# Substitutions at the interface of a minibinder with LexA

The target was the repressor LexA from Paenibacillaceae.

Target sequence: MNEINIRIKELRLKHKLTMAKLAAMIGVSPGNISDWENGKKKSTPTAKALISISKQFNVSLDWLMTGSEPETPTNIQNKSSAPYSPYMEALQVLAGQLMEDDLLMLQTLADHLARKNTEASTGDPYRTGRIRQTSIPADNSQLRETSLSAEYYVRLPLLGKVTAGSPILAAENIEEYFSVPKSLVGAGKYFILRILGESMVNKGIKNGDLVLVRQQSSADNGDVVVALIDGEEATVKTFYKEADHIRLQPANDAFQPLLPENDVSILGRVVSVLRDAE

Starting binder sequence: SRRMLLFYPFGASPEFERIVKILHAAASVYHAVIRPAQGPGRPPLTDDELMDDLIEALAEIVPSEESRRFVEENADALRESTLVNLEGVRA

The predicted pose of the binder on its target:
Amino acid sequence: MNEINIRIKELRLKHKLTMAKLAAMIGVSPGNISDWENGKKKSTPTAKALISISKQFNVSLDWLMTGSEPETPTNIQNKSSAPYSPYMEALQVLAGQLMEDDLLMLQTLADHLARKNTEASTGDPYRTGRIRQTSIPADNSQLRETSLSAEYYVRLPLLGKVTAGSPILAAENIEEYFSVPKSLVGAGKYFILRILGESMVNKGIKNGDLVLVRQQSSADNGDVVVALIDGEEATVKTFYKEADHIRLQPANDAFQPLLPENDVSILGRVVSVLRDAE
Amino acid sequence: SRRMLLFYPFGASPEFERIVKILHAAASVYHAVIRPAQGPGRPPLTDDELMDDLIEALAEIVPSEESRRFVEENADALRESTLVNLEGVRA
């Protein structure tokens, strides 16, 4: 069995992927995955496939090829083996927003990870013959396929002005699409709105935020909804059904409640806030 | 001009958002620094394994019992929100 193919199988099983889903993720045929994992054909992934696996699973090519991460001696490598990392970019943005006490906690967590990584090393020479299986090389046809797909995202429409007289998801209402992680959405249809103004600040919705909205025509008291009043313009407010009327409540003391005299159409319920990190 | 969006459950408190940022930053350290230096013969942690470990460790190091209780009471939501944000980094 090829050691590289064993590591690829471990990645597939650890991430609960079928061969077909892995193949789609890395741009090869399912037959290629089968040939790699069977080992009978002495098949080896191409460099292109290995690079794709490295990117998709965020593992180094050195680890894929040898089972080891690269050494970092000062006279061989003056820089990390990954000169660009989206994680390093994210870290820089996040660290700029953290207070000193938060940065100390971050450093303690980083030290914890470094110690755990060292302790988990299999570099103990007395254990070279031990089997350290985290997930097996054995064929596990009994493993349930996870619901993970080759796409981790769903494209959702960002709506501009929403008015009466057209379907909410009509093309003329859509400004652009955003890729949103699938774990943010459940059953049903969703859309995104940009928030303008300050009427909901006490609910944690700031001017310029995007909100993820689950399309639905009803609401419970206390839900933050997207509503059409008098069939004209959509607004975002807290919904209350009172004895003989609907109250659309701002979450800001400087704003007055809306008490619509005409029908109110509920377009959806706000379920998440999406905010620029900068 | 890369746009970095942070995802939070609706109604998340400022403390919730702060802790998600700390966890996200720690996971970014793992992926950017620790994982590339990993020793031989061991697969990298999955994001699920990483989050379980980080949340457990964070609960041990926060400075007050109130903060510890907050982390423990919100552990599942903190994990889910941070995992969503890590998926966003890969996009």

All structures and outcomes described here were predicted by computation, and none was measured in an experiment.

## The binder's strand and first helix

The first step changed binder Arg2 to Asn and Tyr8 to Met, and predicted affinity stayed about level. Arg2, in a loop, had no stable partner, and Asn2 only grazed target Glu89 and Glu278. Tyr8, on the strand, formed a backbone hydrogen bond with target Val273, which Met8 preserved. Such a bond needs no particular side chain, which may explain the tolerance. The starting design remained the current lead.

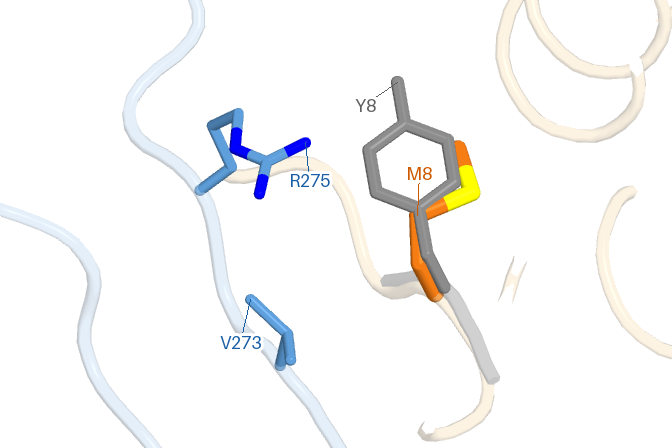
Binder Tyr8 to Met near target Val273 and Arg275, with the old side chain in gray, the new one in orange and target residues in blue. These views use one predicted model apiece and draw its polar contacts as dashes; a bond that most other predictions lack is treated as absent in the text.

The next step, binder Leu5 to Phe with His24 to Leu, was predicted to stabilize the complex. On the strand, Leu5 had rested against target Phe178 and Asp276; the larger aromatic ring kept both and also reached Leu210, Leu274 and Arg275. In the first helix, Leu24 lay against target Leu94 as histidine had, but offered it a wholly nonpolar surface. Elsewhere, binder Leu86 met target Tyr87, while binder Leu6 and Ser28 lost contact with target Leu94 and Leu91, respectively.

Fuller packing of a largely hydrophobic patch by Phe5 was a plausible cause, as was the better chemical match at position 24, but neither substitution was tested alone. Both were carried forward in the current lead.

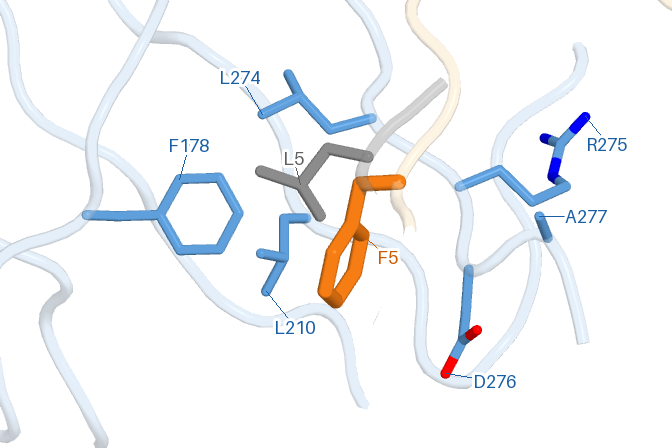
Binder Leu5 to Phe among target Phe178, Leu210, Leu274, Arg275 and Asp276.

## The central loop and its flanking helices

Changing binder Pro40 to Arg and Pro44 to Phe made little difference to predicted affinity. Neither loop proline had engaged the target consistently. Arg40 merely brushed target Arg132 and Gln133, and Phe44 found no lasting partner for its ring. Binder Tyr30 gained contact with target Leu113, while binder Arg42 lost a hydrogen bond to target Asn117. Neither substitution was kept.

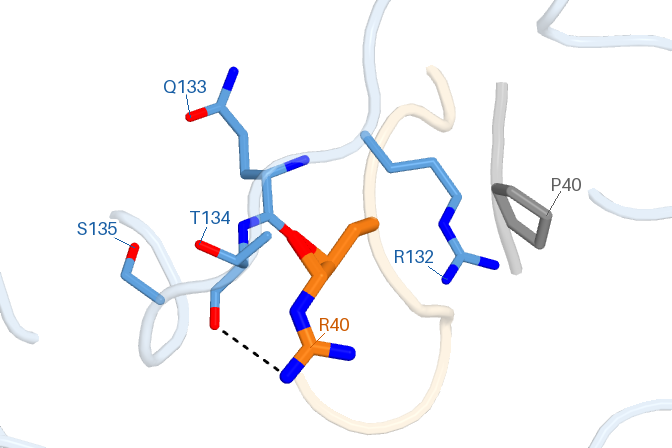
Binder Pro40 to Arg near target Arg132 and Gln133, with the old binder superimposed on the new pose.

Binder Pro43 to Arg, tried alone, was predicted to leave the complex about as stable as the current lead. The arginine lay against target Pro137, whereas the proline had made no persistent contact. This added packing from the loop apparently contributed little, and Pro43 stayed.

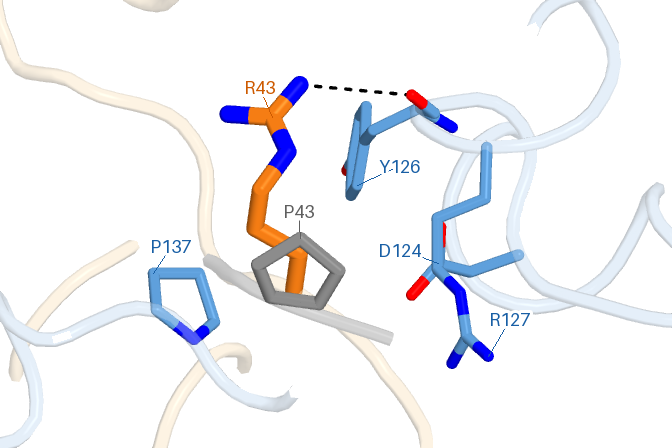
Binder Pro43 to Arg near target Asp124, Tyr126, Arg127 and Pro137, with the old binder superimposed on the new pose.

When binder Gln38 to Arg was combined with Ala57 to Phe, predicted affinity held steady. Arg38 retained the loop's hydrogen bond to target Asn117 and also packed against that residue. In the second helix, Phe57 extended the alanine's contact with target His112 to include Thr108. Binder Leu58 took over from Ile61 against target Met105, binder Tyr30 met target Leu113, and binder Arg42 lost a hydrogen bond to target Asn117. The gains and losses may have offset one another, and the pair was set aside.

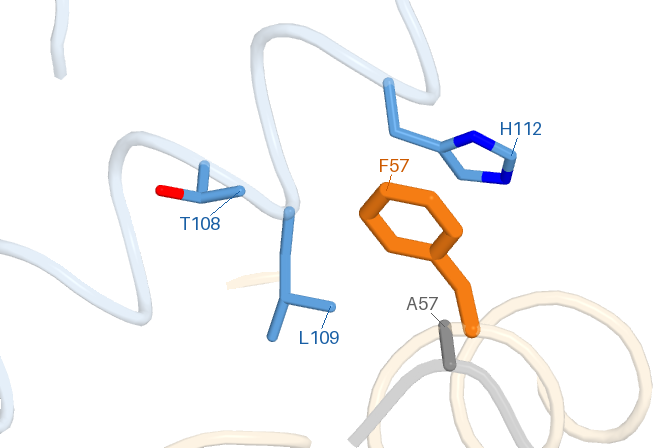
Binder Ala57 to Phe beside target Thr108, Leu109 and His112.

The following step changed Val29 to Lys and Ile34 to Leu in the binder's first helix, with no clear effect on predicted stability. Lys29 kept the valine's contact with target Leu91 and added Ala110, presumably through the nonpolar stretch of its side chain. Ile34 had packed against target Leu113 and Asn117; Leu34 lay against Leu113 and Ala114 and made a backbone hydrogen bond to Asn117.

The binder also shifted on the target. Among the resulting changes, its Met4 lost target Val93 and Leu94, its Phe5 lost target Phe178, and its Arg3 approached the likewise positive target Arg194. Local gains may thus have come at the strand's expense. The current lead was retained.

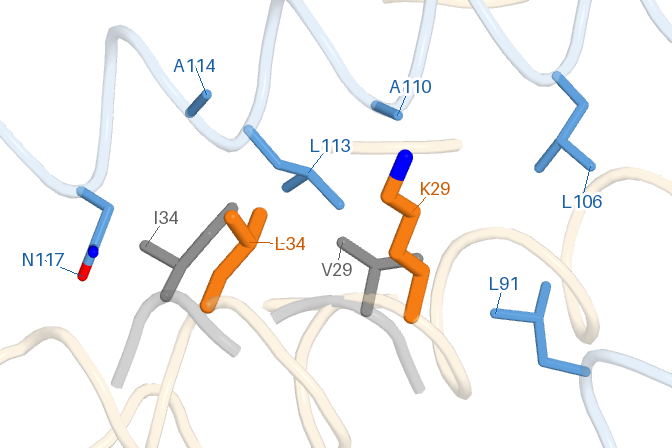
Binder Val29 to Lys and Ile34 to Leu with target Leu91, Ala110, Leu113, Ala114 and Asn117.

Binder Arg42 to Gln with Thr46 to Asn left predicted affinity essentially unchanged. Arg42 had hydrogen-bonded to target Asn117 and packed against it and Ala120, whereas the shorter glutamine lay against Ala120 and Ser121 without those bonds. Binder position 46 had no regular partner in either form. The arginine's hydrogen bonds therefore seemed dispensable, although neither substitution was adopted.

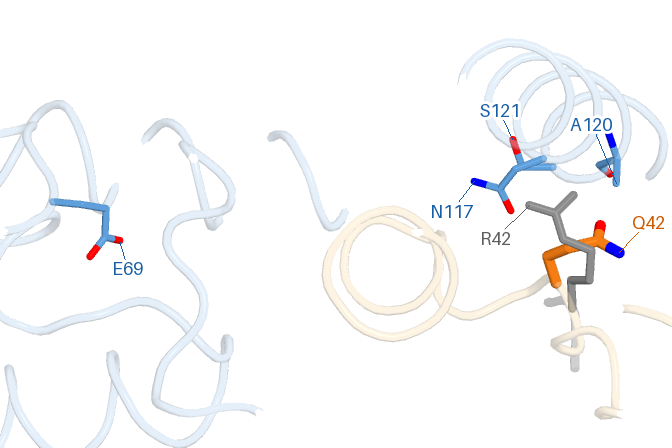
Binder Arg42 to Gln near target Asn117, Ala120 and Ser121.

## Helical surfaces and the edges of the interface

Binder Asp48 to Gln and Val84 to Trp were together predicted neither to stabilize nor to destabilize the complex appreciably. Position 48, in the second helix, made no sustained contact before or after. In the third helix, Val84 had touched target Pro181 and Leu184, and Trp84 touched Ser183 and Leu184, so the added bulk exchanged one neighbor for another. Binder Tyr8 also gained a backbone hydrogen bond to target Ser272. The pair was not carried forward.

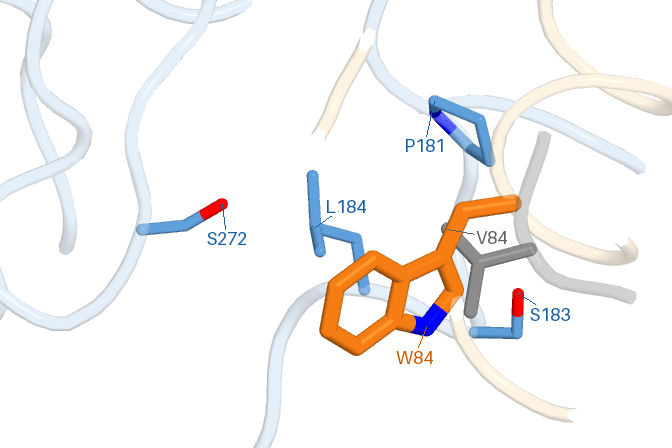
Binder Val84 to Trp beside target Pro181, Ser183 and Leu184.

A step pairing binder Leu24 to Met with Pro40 to Arg roughly matched the current lead in predicted affinity and did not replace it. Met24 covered target Leu94 as leucine had, suggesting that either hydrophobic side chain could serve. Arg40 skimmed target residues around Lys55 and Asn58, a different region from its earlier placement, which argued against a defined site for it. Binder Ser28 regained target Leu91, and binder Leu86 lost target Tyr87.

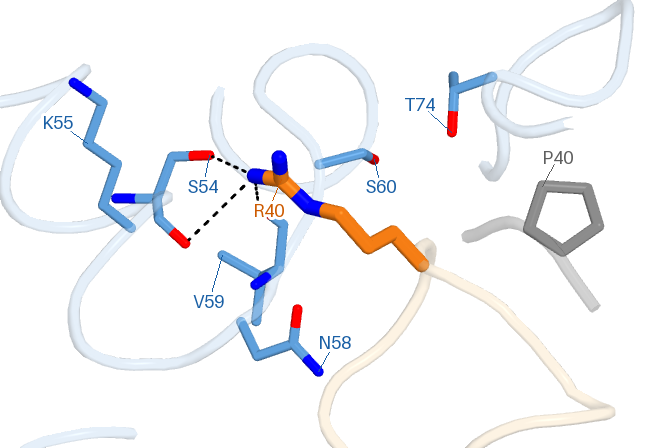
Binder Pro40 to Arg near target Ser54, Lys55, Asn58, Val59 and Ser60, with the old binder superimposed on the new pose.

Predicted affinity scarcely moved with binder Thr46 to Arg. Neither side chain held a contact with the target, so the new positive charge had no evident partner. Binder Tyr30 again settled against target Leu113 without apparent benefit, and Thr46 was kept.

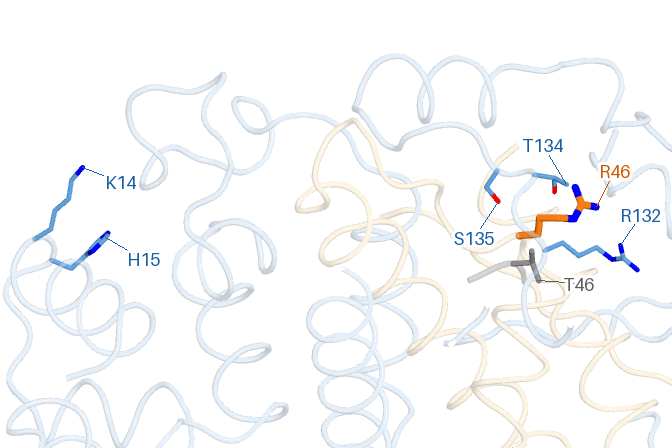
Binder Thr46 to Arg, shown with target Lys14, His15, Arg132, Thr134 and Ser135.

Binder Arg35 to Val, in the first helix, was also neutral for predicted stability. The arginine had lacked a consistent partner, and the valine only just reached target Asn58. In the adjoining loop, binder Gly41 formed a backbone hydrogen bond with target Ser60, while binder Arg42 met target Glu69 and gave up a hydrogen bond to Asn117. These rearranged contacts seemed to offer no net advantage, and the current lead stood.

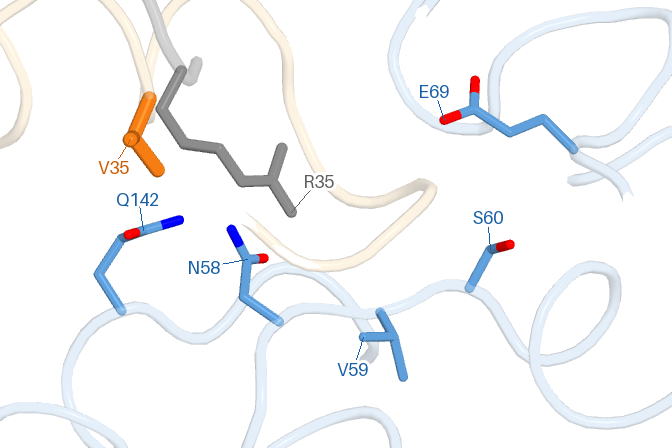
Binder Arg35 to Val near target Asn58, Val59, Ser60 and Glu69.

With binder Glu87 to Leu, in the third helix, predicted affinity remained much the same. Leucine preserved the packing against target Pro181 but could not supply the glutamate's hydrogen bond to target Ser183. The binder shifted, and its Arg42 lost a hydrogen bond to target Asn117. Neither bond appeared essential, perhaps because water can satisfy the same polar groups. Glu87 was retained.

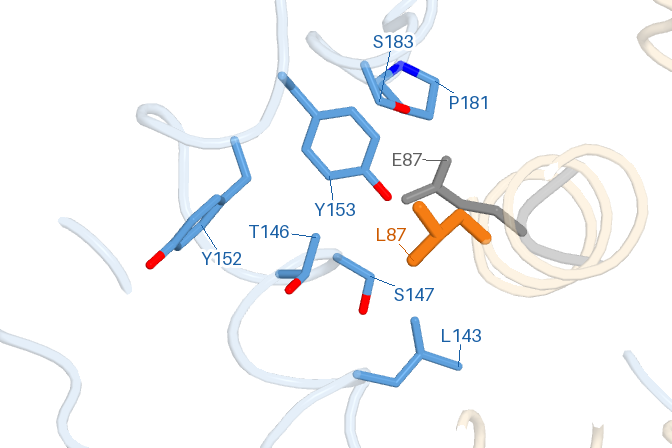
Binder Glu87 to Leu beside target Tyr152, Tyr153, Pro181 and Ser183.

Changing binder Gln38 to Met and Asp48 to Glu produced no appreciable rise or fall in predicted affinity. Met38 replaced the glutamine's hydrogen bond to target Asn117 with a glancing contact, and position 48 remained unengaged. Binder Arg42 lost both a hydrogen bond to target Asn117 and its packing against Ala120, while binder Tyr30 gained target Leu113. The pair was not kept, but it again suggested that the loop's hold on this target helix mattered little.

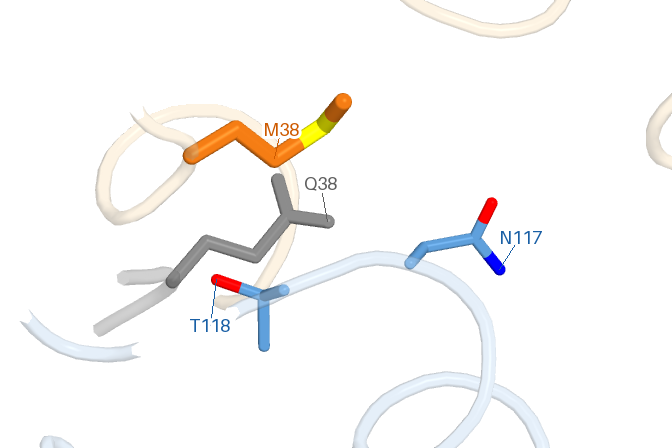
Binder Gln38 to Met near target Asn117 and Thr118.

## The loops bordering the strand

Binder Arg3 to Ala, together with Val29 to Ile in the first helix, left the predicted stability of the complex about where it was. Ala3 gave up the arginine's salt bridge with target Asp276 and hardly reached that residue. Ile29 kept the valine's contact with target Leu91 and extended to Leu106 and Ala110. Better nonpolar packing may have compensated for the lost charge pair, or both changes may have been minor. The current lead was unchanged.

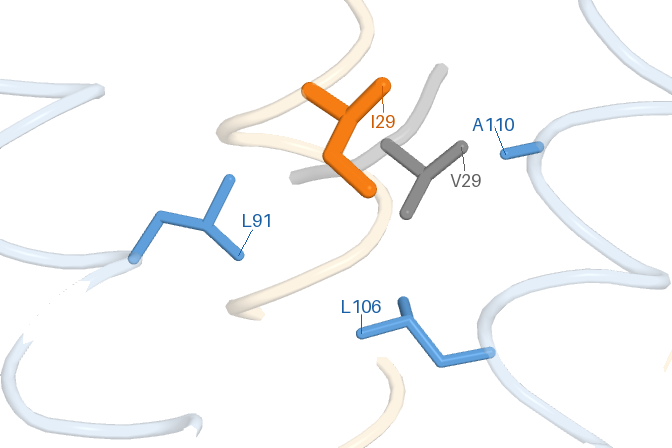
Binder Val29 to Ile among target Leu91, Leu106 and Ala110.

When binder Phe10 was changed to Val, predicted affinity rose by a large margin. Phe10, in the loop after the strand, had packed against target Lys203, Ile205, Val224 and Val270. The smaller valine kept Val224 and Val270, added Val271, and relinquished the other side-chain contacts. New backbone hydrogen bonds appeared on either side of it, from binder Tyr8 to target Ser272 and from binder Gly11 to target Lys203. Binder Leu6 also regained target Leu94.

Because this substitution was made alone, the gain could be assigned to it. A reasonable inference is that the aromatic ring had held the neighboring backbone away from the target, whereas the compact, branched valine fitted the nonpolar site and let the chain settle. The bond to target Ser272 was unlikely to be the whole explanation, since it had also appeared alongside binder Trp84 without benefit. Val10 was carried forward.

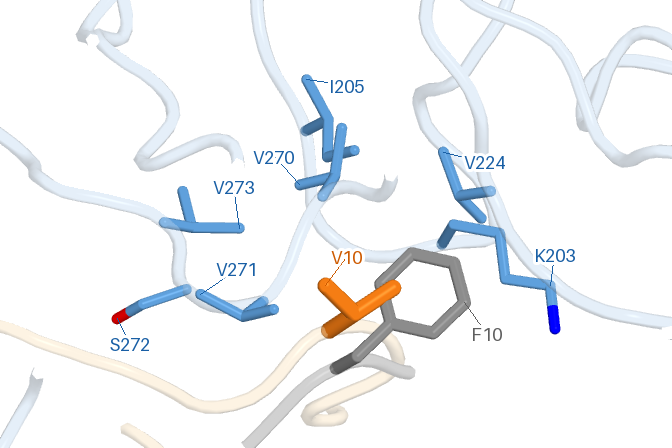
Binder Phe10 to Val among target Lys203, Ile205, Val224, Val270, Val271 and Ser272.

## The interface as a whole

The best design overall combined Leu5 to Phe, Phe10 to Val and His24 to Leu, and its predicted affinity was far above that of the starting binder.

Final binder sequence: SRRMFLFYPVGASPEFERIVKILLAAASVYHAVIRPAQGPGRPPLTDDELMDDLIEALAEIVPSEESRRFVEENADALRESTLVNLEGVRA

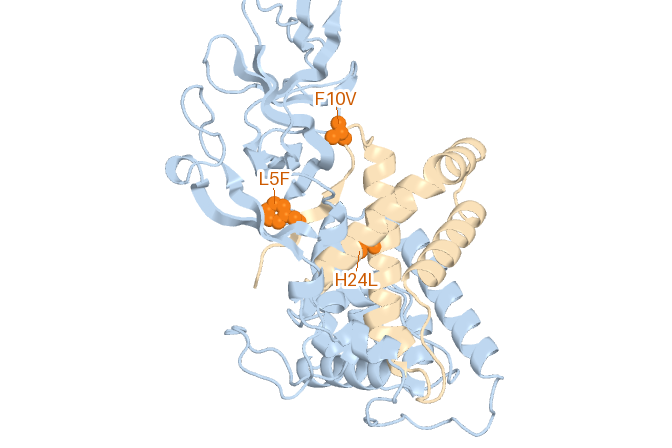
The final complex, with the target in pale blue, the binder in pale orange and the side chains that differ from the start as orange spheres.

The predictions favored a binder strand whose backbone paired with target Val273, Arg275 and Ala277, supported by hydrophobic side chains at binder positions 4 to 7. The preferred size depended on the site. Compact valine suited binder position 10, against target Val224, Val270 and Val271. Aromatic Phe5, against target Phe178, Leu210 and Leu274, was favored jointly with nonpolar Leu24, for which methionine appeared an adequate alternative. Binder Ala25, Val29, Ile34, Leu54 and Ile61 covered the target's leucine-rich helical surface, while binder Glu17, Arg18 and Asp53 formed salt bridges with target Arg275, Asp102 and Lys116, respectively, although these charge pairs were never varied.

The predictions argued chiefly against a bulky ring at binder position 10. They also gave no reason to add arginines to the central loop or large aromatics at binder positions 57 and 84. What they favored was well-fitted nonpolar packing in and around the strand, with room left for its backbone to hydrogen-bond to the target.